Side-chain swaps in a minibinder against limonene-1,2-epoxide hydrolase

The target is limonene-1,2-epoxide hydrolase: MSNYRQVEGIIDAWRRKDIDAVLNHVDEDVEYHYLVGVQPLRGKDEMRALLEKFGAGQSEIRWRIVNAVENGDMVMVEGVDDYVDARGRRIQTPYMGVFEFENGKVRRWRDYLDPALVKKDKAGEAQAEWVKALIGRA

The starting design is a 70-residue minibinder: SDADDPTPAAVHRRAAQALYNGYIALVLFDDDLGAPRRFEAESRRILRLSSPAEIERRVAELYREFGLTR

Computed backbone of the complex, before any changes:
């Protein structure tokens, strides 16, 4: 299975809320930046705790890829993080992720997005037209 | 920069990082719109404390209050 196809598998697993399937794609010692700038989570146990806590409130998950590049052990994807939160609000955020592979597993994973856009969606505020255009490409 | 450096400056830097981590997690993943605001307000109070032990204790308490781990 190619590295890109593994990333597609992760996204599909997350759409089903199958945390075990997501974690089967990552290394035991994974380094996970749920947003670049945080001190990353280390290891499957820390990653599982985050996924369980925050996945519990998400439904209708439509996380999707718009563009992707694979270069050896690295996959970079541009897409949209998209779900309904526990209060029934649709959250749609332009997203970029970088996945670094070692021995067929994700060893380092970095998420890039603007948290201000997430806050606008949660507050029920309209996104700017140029943000809506990015969301609509997928 | 050492993870267990007990100097006040090092404790303050680690606390600032933990508080930023918690804030971002709440923004991205918590459904309560007020949670990030309350967390941030308390974070500012914690970072003004001078006692390293009190800072560490208050960060841990804040994490527990908001259901965060690390």
């Amino acid at each position: 299975m190619s590295n890109y196809r593994q990333v597609e598998g992760i996204i599909d697993a997350w759409r089903r809320k199958d945390i075990d399937a997501v974690l089967n794609h990552v290394d035991e010692d994974v380094e996970y930046h749920y947003l670049v700038g945080v001190q990353p989570l280390r290891g499957k146990d820390e990653m599982r705790a985050l996924l369980e806590k925050f996945g519990a409130g998400q439904s209708e998950i439509r996380w999707r890829i718009v563009n992707a590049v694979e270069n050896g052990d690295m996959v970079m994807v541009e897409g949209v993080d998209d779900y309904v939160d526990a209060r029934g609000r649709r959250i749609q955020t332009p997203y970029m992720g970088v996945f670094e592979f070692e021995n067929g597993k994700v060893r380092r994973w970095r998420d890039y997005l603007d948290p201000a856009l997430v806050k606008k969606d949660k507050a029920g505020e309209a996104q700017a037209e140029w943000v809506k255009a990015l969301i609509g490409r997928a | 920069s050492d993870a267990d450096d007990p100097t006040p400056a090092a404790v303050h830097r680690r606390a600032a990082q933990a508080l930023y981590n918690g804030y971002i997690a709440l923004v991205l993943f918590d459904d309560d719109l007020g949670a990030p605001r309350r967390f941030e307000a308390e974070s500012r109070r914690i970072l003004r404390l001078s006692s390293p032990a009190e800072i560490e204790r208050r960060v841990a308490e804040l994490y527990r209050e908001f259901g965060l781990t690390r």

The site on the target combines helical residues (L50, K53, F54, P115, V118, K119, K122, A123) with loop residues (Y34, L35, G37, V38, Q39, A86, R87, L113). The starting binder meets it mainly through its first helix, from Q17 to F29, and the loop that follows.

All structures and binding changes here come from computer prediction, not laboratory measurement. Each variant is compared with its parent, the best design so far.

Does the G67A variant gain or lose affinity for the target? Neither; predicted affinity is about the same. This binder loop residue hydrogen-bonds to target K53 through its backbone, which alanine does just as glycine does.

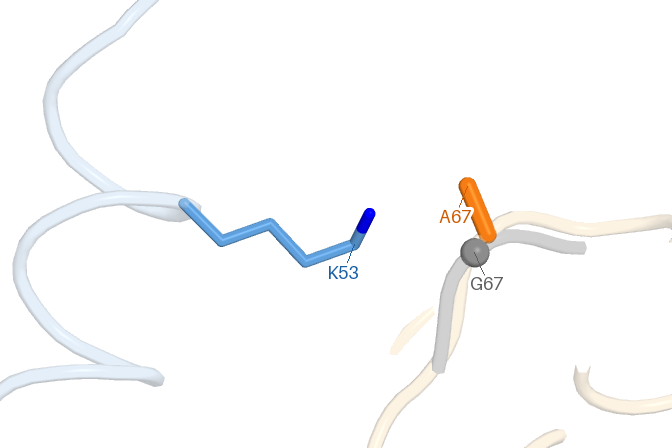
G67A near target K53, with the old side chain in gray, the new one in orange and target residues in blue. Throughout, dashed lines are the polar contacts of just the one model drawn; the text follows the consensus of the predictions, so the two can differ.

How does the R37D variant bind compared with its parent? It is predicted to bind more tightly. Arginine, on the binder's second helix, has no steady contact, whereas aspartate forms a salt bridge with target K119. Pairing opposite charges seems to outweigh the loss of binder Y23's hydrogen bond to that lysine. R37D is carried forward.

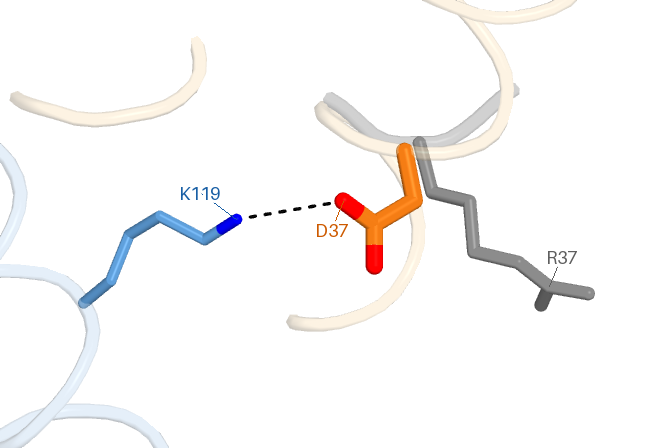
R37D beside target K119.

What does D30E do to affinity? It has no discernible computed effect. Both acids at this loop position hydrogen-bond to target K122 through the backbone, so the extra length probably matters little.

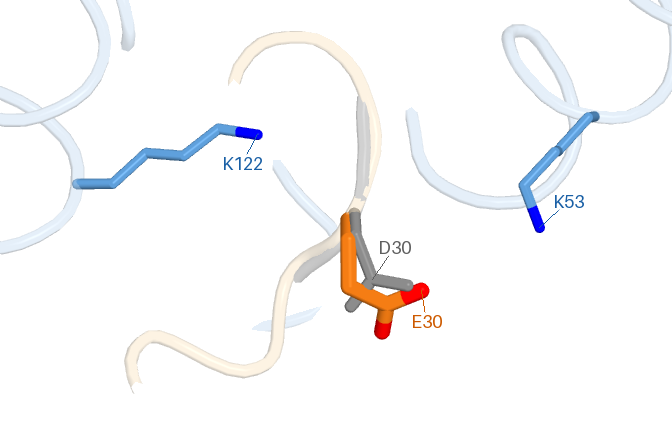
D30E with target K53 and K122.

Is the F29W variant a weaker or stronger partner? Apparently neither, as modelled. At the end of the first helix, either aromatic side chain rests against target Y34, L50 and F54, and the larger ring finds no new partner.

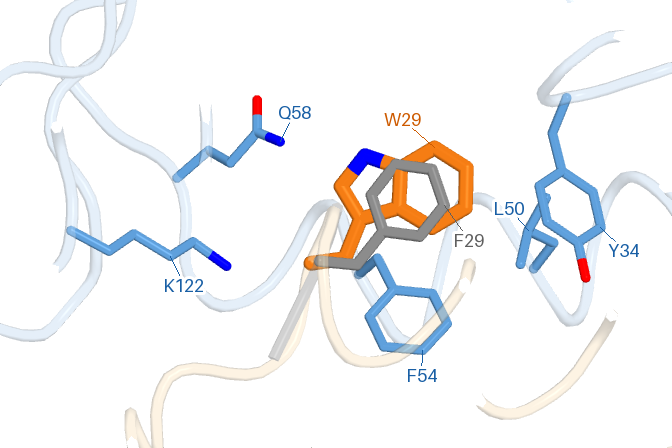
F29W among target residues including Y34, L50 and F54.

Does A10S gain or lose affinity? Neither, by prediction. This first-helix position makes no lasting contact with the target as alanine or as serine.

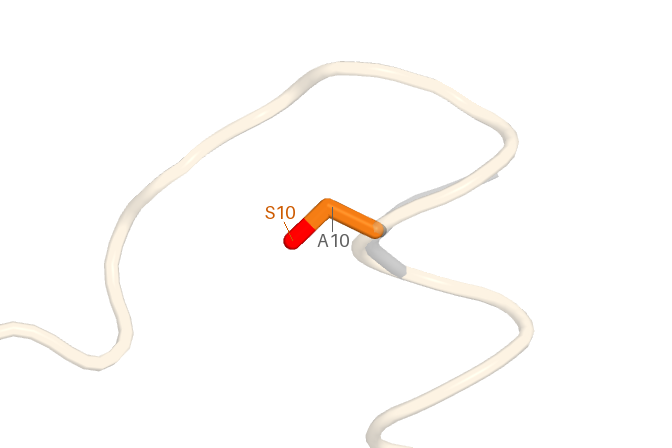
A10S, with no target residue near enough to draw.

How does the N21D variant compare with its parent? Modelled binding is tighter, making it the new parent. On the first helix, aspartate keeps asparagine's packing against target V38 and its hydrogen bond to the target Q39 backbone. The backbone bond to target Y34 goes, and neither this residue nor binder Q17 still packs against Q39. A charged acceptor may strengthen the surviving bond, though the contacts alone do not explain the gain.

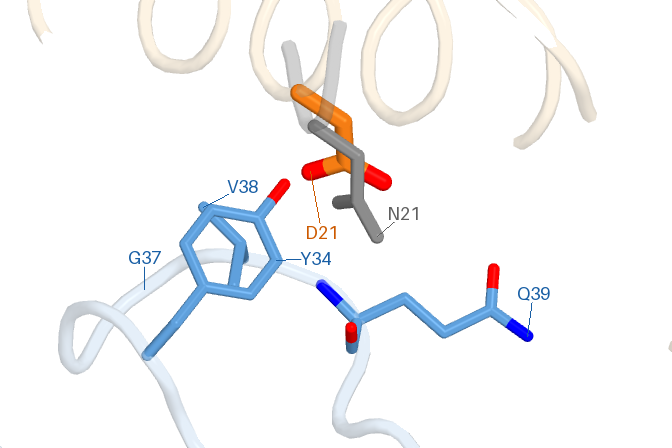
N21D with target Y34, G37, V38 and Q39.

What effect does V27W have? Predicted affinity decreases. Valine, on the first helix, nestles against target P115 and K119 while its backbone bonds to target K122. Tryptophan keeps only the K119 contact, and binder D37 loses its salt bridge. Although binder L28 picks up target Y34, the big ring seems to fit poorly.

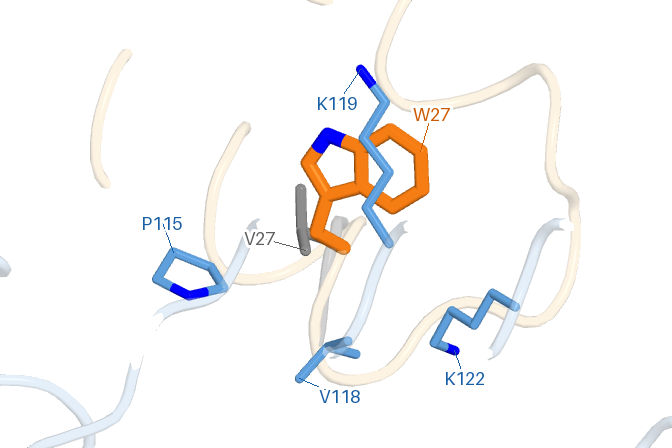
V27W with target P115, V118, K119 and K122.

Is the D37R variant a weaker or stronger partner? Weaker, the prediction says. Restoring arginine removes the salt bridge to target K119, and binder I24 loses touch with target P115. This supports the idea that the lysine favors an acidic neighbor.

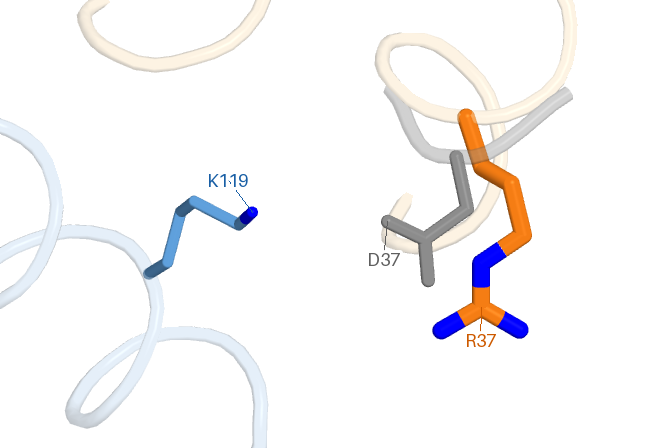
D37R beside target K119.

Does L28Q gain or lose affinity? Neither; computed affinity holds about level. The backbone bond from this first-helix position to target K122 survives. Nearby, binder D30 loses its bond to K122, and binder D31 leaves both target A86 and the like-charged target D85, so losses and relief may cancel.

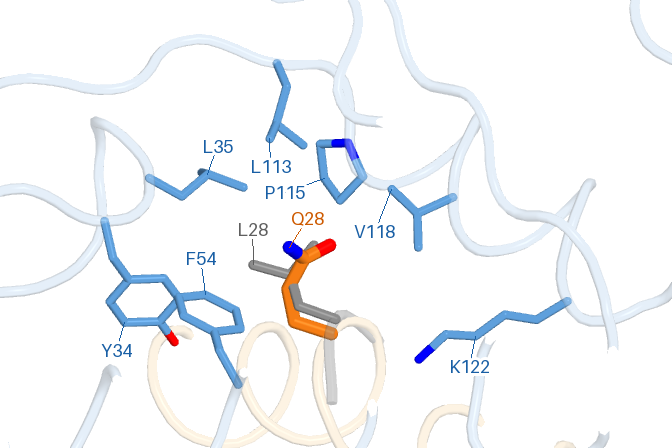
L28Q among target residues including Y34, F54, V118 and K122.

How does the V27Y variant bind relative to its parent? Far more weakly, by prediction. Tyrosine keeps valine's contacts with target P115 and K119 and adds target A116, but the backbone bond to target K122 disappears, as does binder I24's contact with P115. New contacts from binder A25, L28 and D31 do not compensate. As with tryptophan, bulk may be shifting the helix.

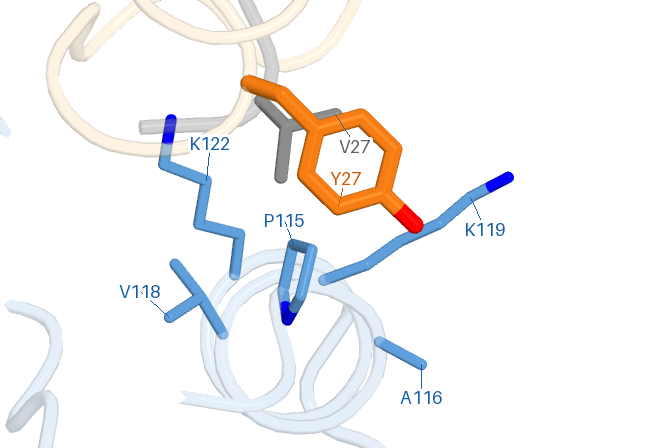
V27Y with target P115, A116, V118, K119 and K122.

What does D37W do to affinity? Modelled affinity decreases. Tryptophan gives up the salt bridge to target K119 and finds no stable contact in exchange, suggesting that size cannot stand in for negative charge here.

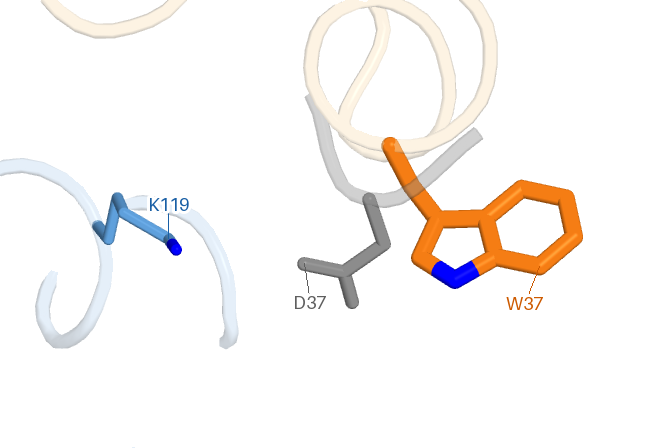
D37W beside target K119.

Is the D30S variant a weaker or stronger partner? Stronger, it appears from the prediction, and the swap is kept. Serine only grazes target K122, without aspartate's backbone bond. However, binder L28 gains contact with target Y34, and binder D31 draws away from target D85, A86 and R87. Less repulsion between the acidic loop and D85 may contribute, though D31 also leaves D85 in L28Q without a net benefit.

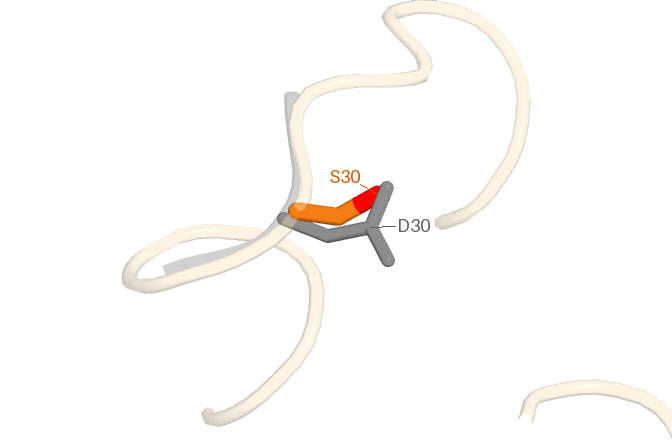
D30S, with no target residue close enough to show.

Do V27L and L33E together gain or lose affinity? They lose predicted affinity. Leucine at 27 retains valine's contacts except target V118. In the loop, glutamate trades packing against target R87 for a salt bridge with target R89. Among other shifts, binder L28 loses target Y34 and its bond to target K122. The result fits a dislike of larger residues at 27, but neither swap can be blamed alone.

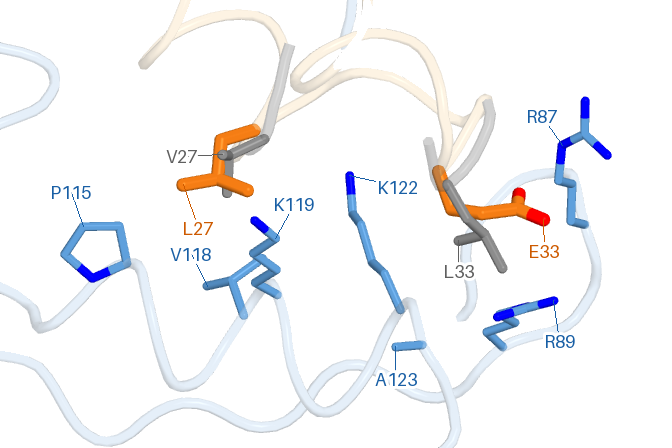
V27L and L33E with target residues including R87, R89, V118 and K122.

How does the L33P variant compare with its parent? It is expected to bind about equally well. Proline stays against target R87 and lets go of target K122, while new backbone bonds from binder L28 to target Y83 and from binder S30 to K122 may make up the difference. The parent keeps its leucine.

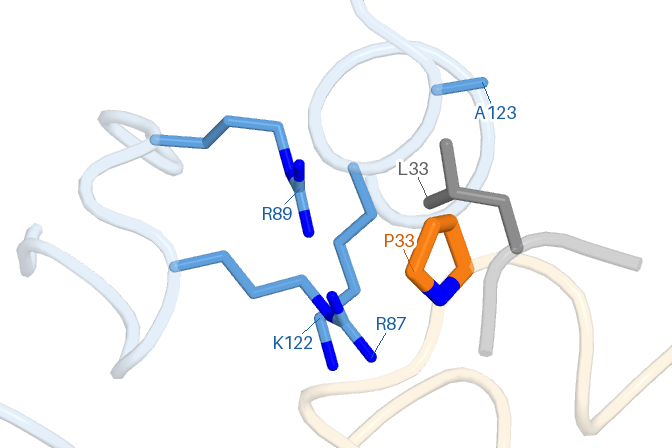
L33P with target R87, R89, K122 and A123.

What effect does D21F have? Predicted affinity falls steeply. The binder can no longer be placed reliably on the target, so there are no new contacts to interpret. Phenylalanine's side chain cannot make aspartate's hydrogen bond to the target Q39 backbone, and it may be too large beside target V38.

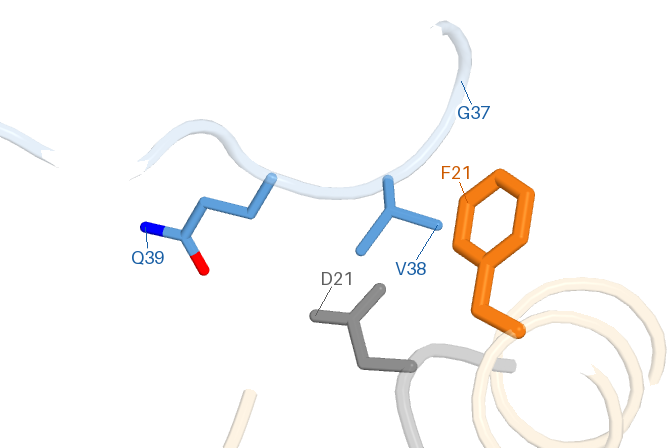
D21F with target G37, V38 and Q39.

Do Y20E and S30E together make a weaker or stronger partner? Weaker, as modelled. On the first helix, tyrosine lies against target G37 and V38, contacts that glutamate fails to hold. Binder E30 regains the backbone bond to target K122 but returns an acid to the loop. Either the lost ring or the added charge could be responsible.

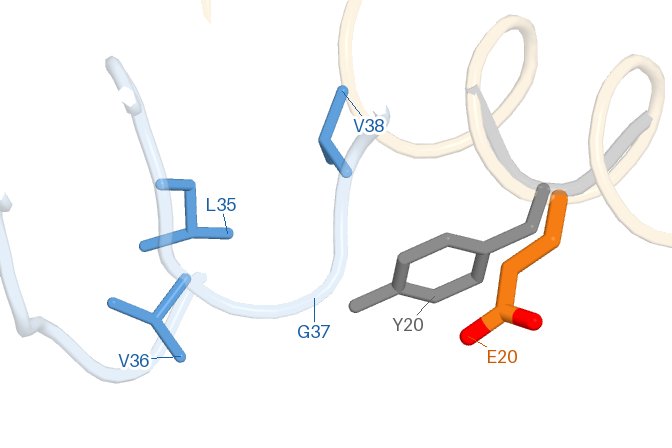
Y20E with target L35, V36, G37 and V38.

Does P36W gain or lose affinity? It loses affinity in the prediction. Proline, on the second helix, scarcely reaches target K119, while tryptophan presses against both that lysine and target K122. The likely cost lies nearby: binder D37 loses its salt bridge, binder L28 leaves target V118, and binder D31 again approaches the like charge of target D85.

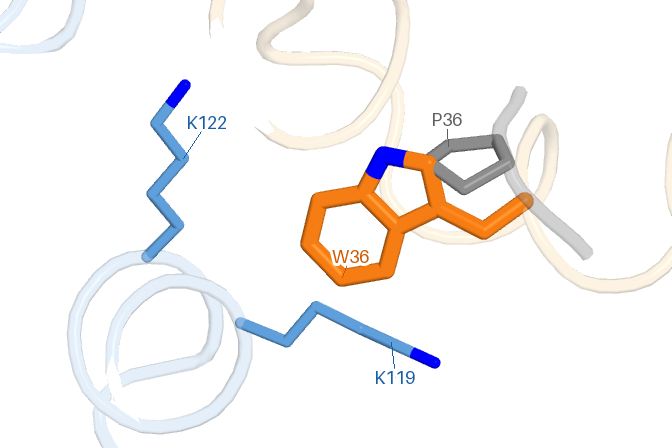
P36W with target K119 and K122.

How does the variant with L28Y and P36D bind compared with its parent? More tightly, by prediction, and both swaps are kept. Tyrosine preserves leucine's contact with target Y34 and backbone bond to target K122, while exchanging target V118 for F54. Aspartate at 36, where proline hardly made contact, joins binder D37 in salt-bridging target K119. Aromatic packing and charge pairing are both plausible contributors, but their shares cannot be separated.

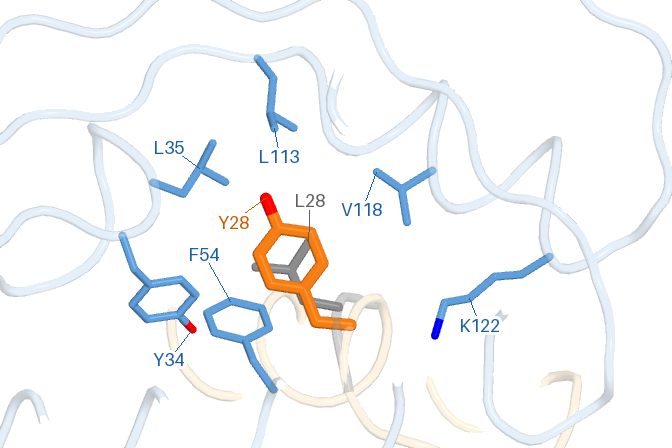
L28Y among target residues including Y34, F54, V118 and K122.

That variant is the best overall. It carries N21D, L28Y, D30S, P36D and R37D, has a confidently modelled interface, and is predicted to bind far better than the starting design.

Its sequence is: SDADDPTPAAVHRRAAQALYDGYIALVYFSDDLGADDRFEAESRRILRLSSPAEIERRVAELYREFGLTR

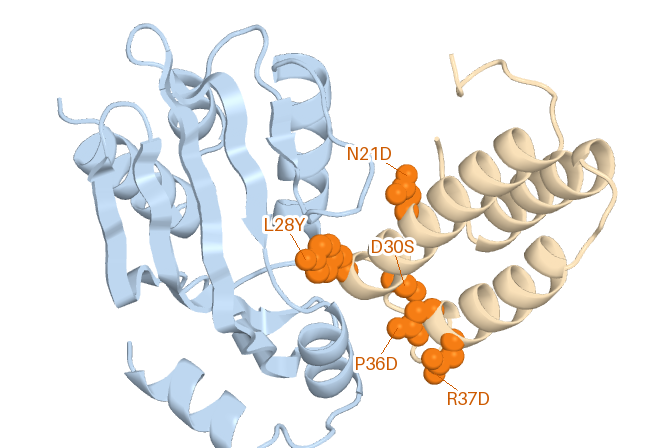
The whole final complex, with the target in pale blue, the binder in pale orange and the side chains that differ from the start as orange spheres.

So what does this target want from a binder? The predictions favor a first helix that follows the target's loop from Y34 to Q39, with binder Q17 and D21 hydrogen-bonding to its backbone and binder Y20 and I24 supplying packing. Farther along, they favor a compact valine at 27 against target V118 and K119, and an aromatic residue at 29 against target L50 and F54. Binder position 28 is more permissive, with tyrosine meeting target Y34 and F54 in the best design. Serine is preferred to an acid at binder position 30, while the second helix should offer negative charge to target K119, from position 37 and possibly 36.

The predictions argue against large rings at binder positions 21, 27, 36 and 37, and against a positive charge at 37. Extra contacts are no guarantee of a predicted gain, especially when they displace the salt bridge to target K119 or the backbone bond from binder position 27 to target K122.